Engineer: The target is the chemotaxis protein CheW from Planctomycetota.

Target sequence: MTATLAPDRTATAVERQFATFYVGHMLLGVDIRIVQEINRQNEITQVPHAPDYVRGVINLRGDVATVVDLRTILGLPKSDSDRQSRNLIVHHQGEAIGLLVDRISDILTLRGDEITPPPTNVDGVDGRLMSGVCTLESEIVVLLDIDAVLADGARQE

Starting minibinder sequence: SNSIYQELLALYARVKIRFRRFINKIKNGDSKGDDDEEDKEIIGELWKLYQRLKKLIRKAEKGEEPDEEELEKELKDAVEMFEKILKKQ

Analyst: All structures and outcomes here are computed, and none is measured by experiment.

Engineer: Describe the change in predicted affinity from Trp47Phe in the binder.

Analyst: Predicted affinity holds about steady, so the starting design remains the template, the best design so far. Trp47, on the binder's second helix, lies against the target's Val47, Ala50, Pro51 and Val54 and hydrogen bonds to its Thr66. Phenylalanine gives up that bond and Pro51 but reaches the target's Val57. With small shifts elsewhere, a different aromatic ring seems to cover this hydrophobic patch about as well.

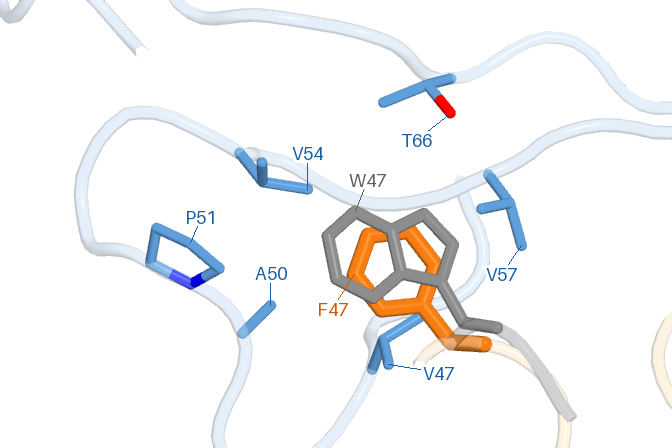
Trp47Phe near the target's Val47, Pro51, Val57 and Thr66, with the old side chain gray, the new one orange and target residues blue. These views use one predicted model apiece and draw its polar contacts as dashes; some don't hold up in repeat predictions, and the text doesn't count them.

Engineer: Any binding benefit from Ile23Phe?

Analyst: None. It's predicted to be a major liability. Ile23, on the binder's first helix, nestles against the target's Val57, Asn59 and Val64. With phenylalanine there is no reliable placement of the binder, so I can only infer that the ring is too bulky for the site.

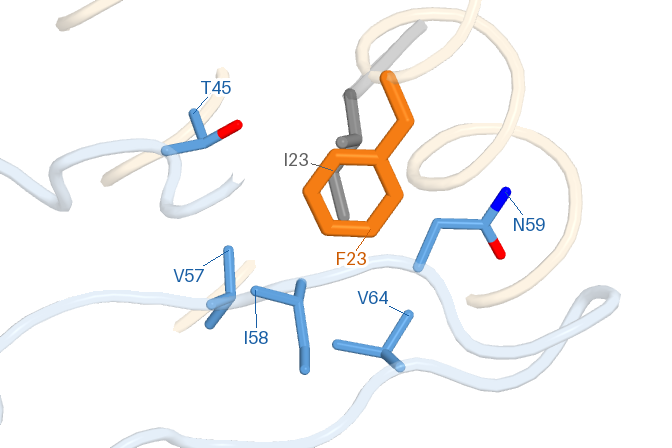
Ile23Phe with the target's Val57, Asn59 and Val64.

Engineer: Does Trp47Met damage the interface?

Analyst: Yes, predicted binding suffers badly, and no convincing complex emerges. Methionine is hydrophobic, but slim and flexible. Since phenylalanine is tolerated without the bond to the target's Thr66, the important loss is probably the broad, rigid ring.

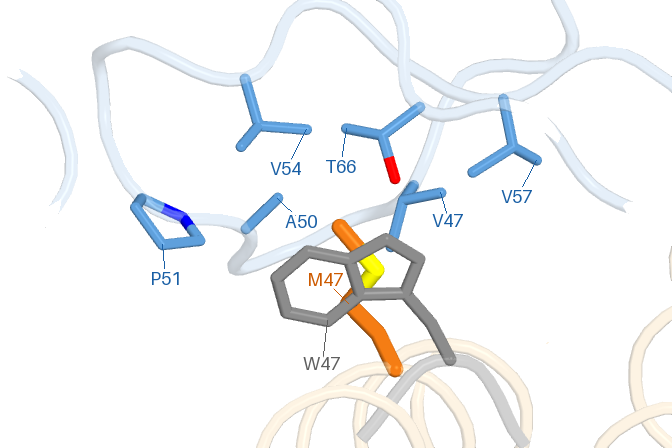
Trp47Met with the target's Val47, Ala50, Pro51 and Val54.

Engineer: Suppose someone swaps in Arg20Tyr. Is that an upgrade?

Analyst: No, a steep predicted downgrade. From the first helix, Arg20 lies along the target's Asn59, Gly62, Asp63 and Val64, hydrogen bonding to Asn59 and the backbones of Leu60 and Asp63. The variant's docking is uncertain. A stiff ring may fit poorly where a flexible chain can bend.

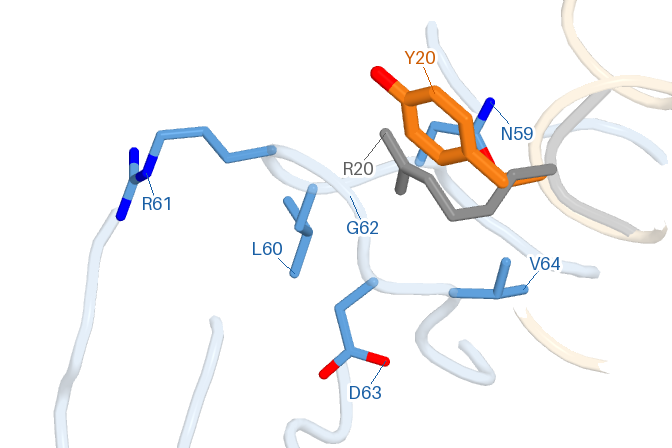
Arg20Tyr with the target's Asn59, Gly62, Asp63 and Val64.

Engineer: Summarise the binding consequence of Arg20Asp/Lys27His.

Analyst: Greatly reduced predicted binding, with no trustworthy bound structure. Aspartate would put negative charge near the target's Asp63, while mostly neutral histidine is a poor substitute in the salt bridge from the binder's Lys27 to the target's Glu43. Either or both could be responsible.

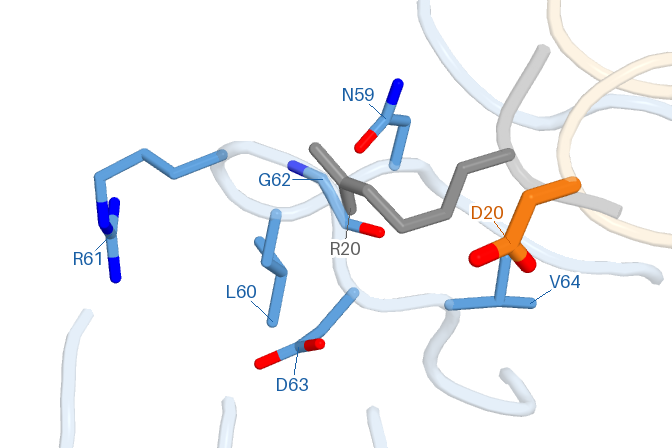
Arg20Asp with the target's Asn59, Gly62 and Asp63.

Engineer: Is the Ile23Val version a better binder than the template?

Analyst: No, it's predicted to be poorer, and its position on the target is unresolved. Valine is one carbon smaller and may underfill the space by the target's Val57 and Val64. With both larger and smaller residues losing, this site appears to need a close fit.

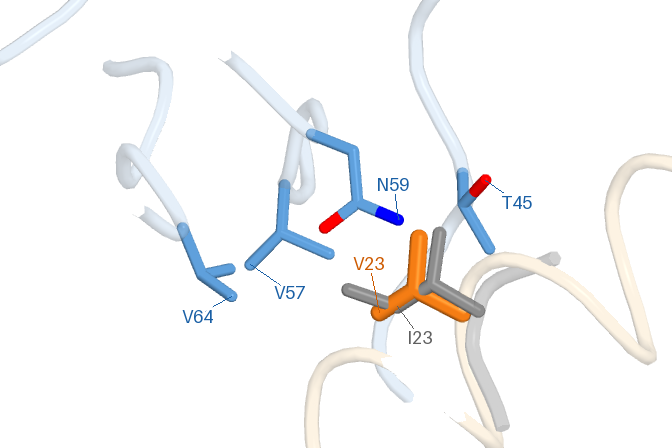
Ile23Val with the target's Val57, Asn59 and Val64.

Engineer: How does predicted affinity change with Arg20Ala/Gln51Glu?

Analyst: It rises, and this variant becomes the template. Ala20 sheds arginine's side-chain bonds but keeps a backbone hydrogen bond to the target's Asn59 and sits against its Gly62. On the second helix, Glu51 hydrogen bonds to the target's Thr66 as glutamine did, and the binder's Tyr50 gains a bond to the target's Val64 backbone. Alanine may let the helix settle closely, or glutamate may be a stronger acceptor. I can't divide the credit, but arginine is dispensable in this pairing.

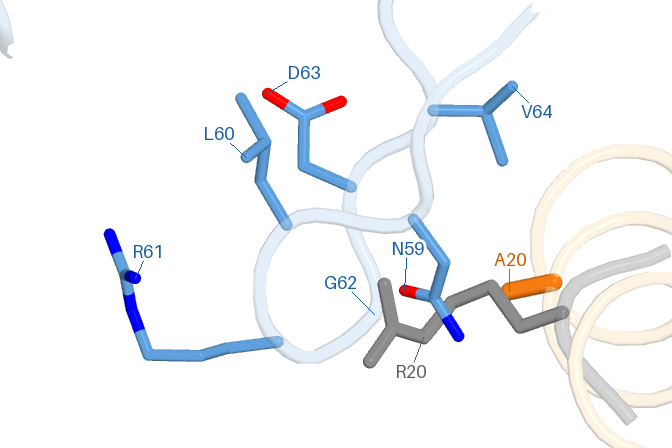
Arg20Ala with the target's Asn59, Gly62 and Asp63.

Engineer: Does Glu51Arg bring any benefit?

Analyst: No, it's a predicted liability. Arginine abandons the target's Thr66 for a salt bridge with its Glu95, and the binder's Tyr50 stops packing on the target's Val64. The binder's Lys16 and Lys40 gain contacts with the target's Asp63 and Pro48, respectively, but these apparently don't compensate. An extra salt bridge need not help if it displaces better interactions.

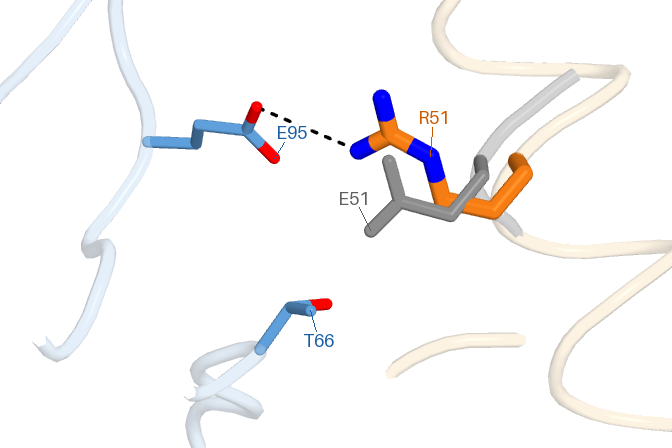
Glu51Arg with the target's Thr66 and Glu95.

Engineer: Would Phe19Gln/Tyr50Trp harm the interface?

Analyst: Yes, modelled binding suffers severely. Phe19, on the first helix, covers the target's Val57 and Val64, whereas glutamine touches only Val64. Trp50 still rests on that valine but loses tyrosine's bond to its backbone. The binder's Ala20 and Ile43 lose their contacts too, despite new ones from its Lys16 and Lys48. Putting a polar group over the valines is a plausible cause, though this variant alone can't separate the mutations.

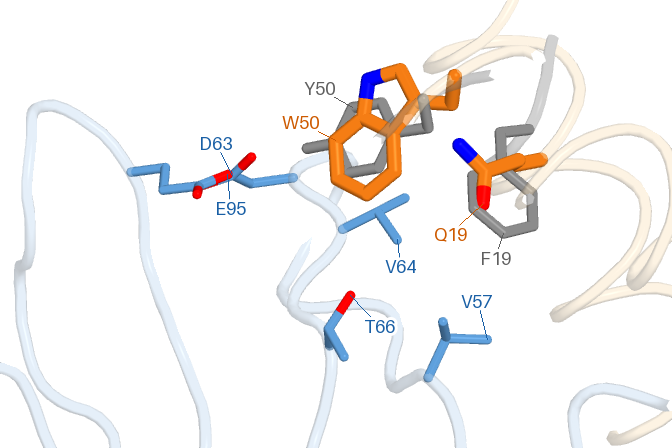
Phe19Gln/Tyr50Trp with the target's Val57, Asp63 and Val64.

Engineer: Say someone swaps in Tyr50Arg/Lys54Gln. An upgrade?

Analyst: No, a predicted downgrade. Arg50 keeps both the packing and the backbone bond at the target's Val64 and adds a bond to its Thr66, which the binder's Glu51 then loses. Further along the second helix, Lys54 leans on the target's Glu95, but glutamine hardly reaches it. The cost could come from removing positive charge near Glu95, placing it beside Val64, or displacing Glu51.

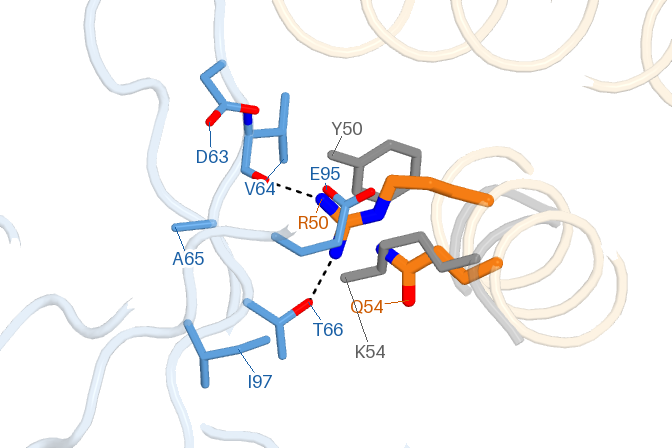
Tyr50Arg/Lys54Gln with the target's Val64, Thr66 and Glu95.

Engineer: Sum up what Lys40Met/Tyr50Trp does to binding.

Analyst: Predicted binding is essentially unaltered, so the template stays. Lys40, on the second helix, only grazes the target's Pro48, while methionine lies against both Gln46 and Pro48. The binder's Lys16 also pairs with the target's Asp63. Trp50 stays on the target's Val64 without the backbone bond, and the binder's Glu51 lets go of Thr66. Gains and losses may cancel. Since Trp50 is tolerated here, suspicion for the earlier large drop falls more on Phe19Gln.

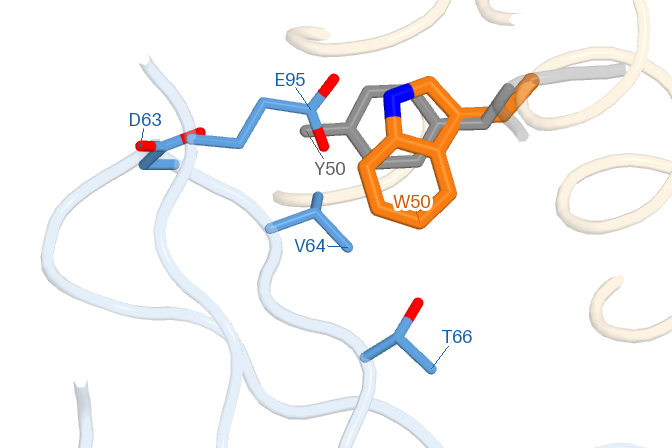
Tyr50Trp with the target's Asp63, Val64 and Thr66.

Engineer: Is the Lys48Tyr version better than the template?

Analyst: Yes, it's predicted to be the better binder and becomes the new template. Lys48, on the second helix, scarcely meets the target's His49, whereas tyrosine hydrogen bonds to that residue's backbone. The rigid ring probably holds its hydroxyl within reach of this target loop, making use of a nearly idle position.

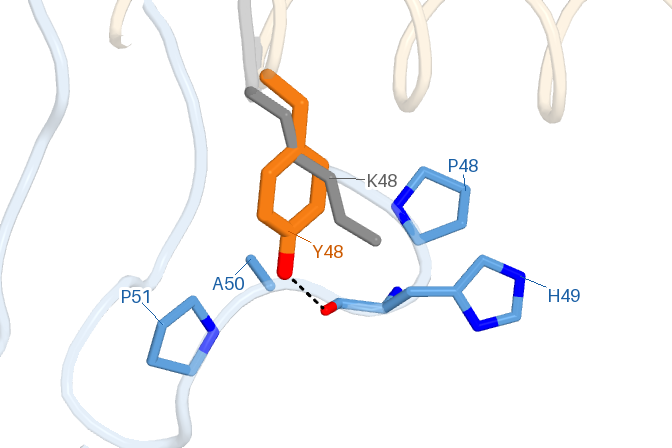
Lys48Tyr with the target's Pro48, His49 and Ala50.

Engineer: Describe what Tyr50Phe does to predicted affinity.

Analyst: Predicted affinity rises, and the mutation joins the template. Removing the hydroxyl forfeits the bond to the target's Val64 backbone, but the ring still packs on that valine, and the binder's Tyr12 gains packing against the target's Glu95. The hydroxyl's bond may not have repaid the cost of taking it out of water.

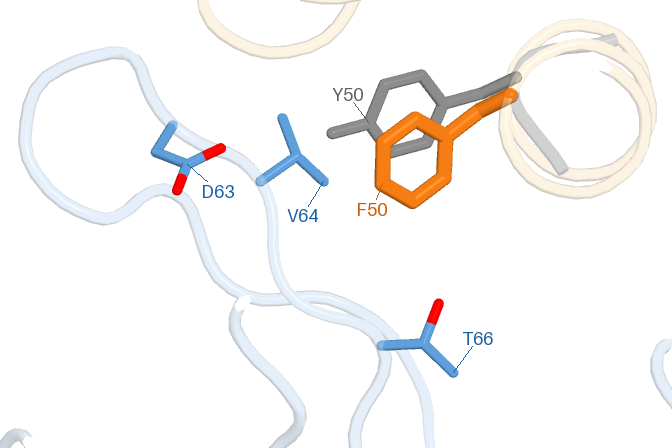
Tyr50Phe with the target's Asp63, Val64 and Thr66.

Engineer: Any binding benefit from Ile43Phe?

Analyst: None, it's a predicted setback. Ile43, on the second helix, touches the target's Val47 and Pro48. Phenylalanine keeps both and adds Thr45 and Val57, while the binder's Ile26 also meets Thr45. These contacts don't explain the drop, though the larger ring may be crowded.

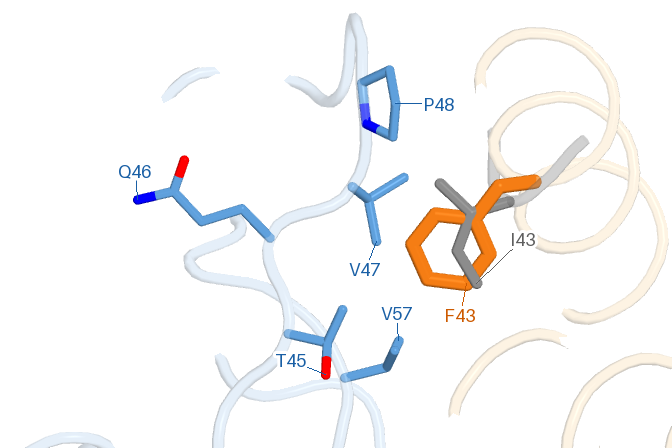
Ile43Phe with the target's Thr45, Val47, Pro48 and Val57.

Engineer: Does Tyr12Lys damage the interface?

Analyst: No, predicted binding holds, and the template is unchanged. Tyr12, on the first helix, packs against the target's Glu95 and hydrogen bonds to it. Lysine forms a salt bridge there instead, with minor contacts gained and lost elsewhere. The acid seems about equally served by either partner.

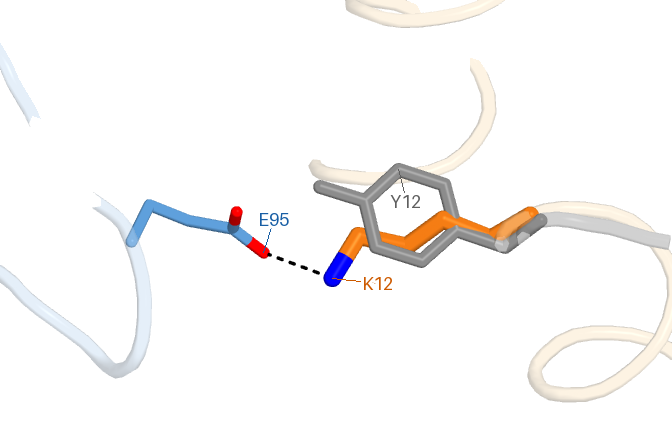
Tyr12Lys with the target's Glu95.

Engineer: Suppose Arg21Pro goes in. Would that be an upgrade?

Analyst: No, a large predicted downgrade. The binder's Arg21 has no consistent contact with the target, and proline only brushes the target's Asn59. Proline lacks the backbone hydrogen a helix needs, so it likely distorts the first helix right between Ala20 and Ile23.

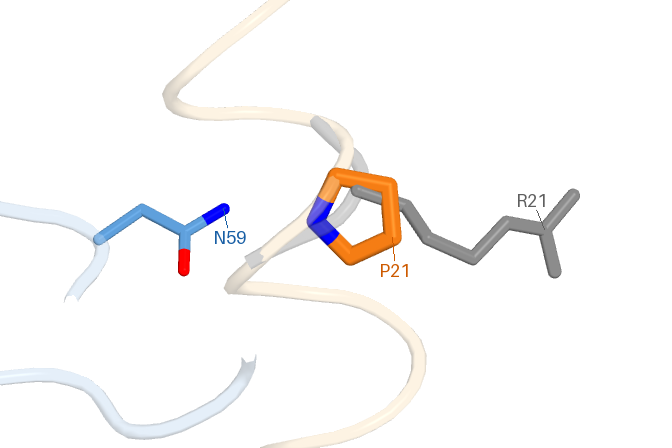
Arg21Pro with the target's Asn59.

Engineer: Which design comes out best overall?

Analyst: The one carrying Arg20Ala/Lys48Tyr/Tyr50Phe/Gln51Glu. It is predicted to bind far better than the starting design, with a confidently modelled interface.

Final sequence: SNSIYQELLALYARVKIRFARFINKIKNGDSKGDDDEEDKEIIGELWYLFERLKKLIRKAEKGEEPDEEELEKELKDAVEMFEKILKKQ

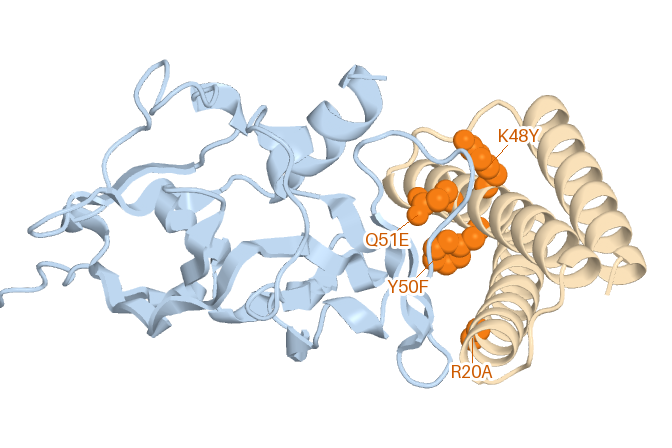
The whole final complex, with the target pale blue, the binder pale orange and side chains that differ from the start as orange spheres.

Engineer: What does this target want from a binder?

Analyst: The predictions favor well-fitted hydrophobic side chains on two intact helices. The target's strand residues Val57 and Val64 are covered by the binder's Phe19 and Ile23, with Phe50 also on Val64. Position 23 prefers isoleucine to valine or phenylalanine, and position 50 prefers phenylalanine to tyrosine. The target's patch around Val47, Ala50 and Val54 calls for an aromatic ring at binder position 47, either tryptophan or phenylalanine, with isoleucine nearby at 43.

Around that core, the predictions favor the binder's Tyr48 bonding to the target's His49 backbone, and the pairing of a small Ala20 by the target's Gly62 with Glu51 bonding to its Thr66. The target's Glu95 accepts tyrosine or lysine at binder position 12. The best model also sets the binder's Lys16, Asn24, Lys27, Lys54 and Arg58 against the target's Asp63, Asn59, Glu43, Glu95 and Gln93, respectively, though none is tested alone.

The predictions argue against phenylalanine at binder positions 23 and 43, tyrosine at 20, methionine at 47, arginine at 51 and proline within the first helix. Glutamine at 19 and aspartate at 20 also look risky, although each appears only alongside another mutation.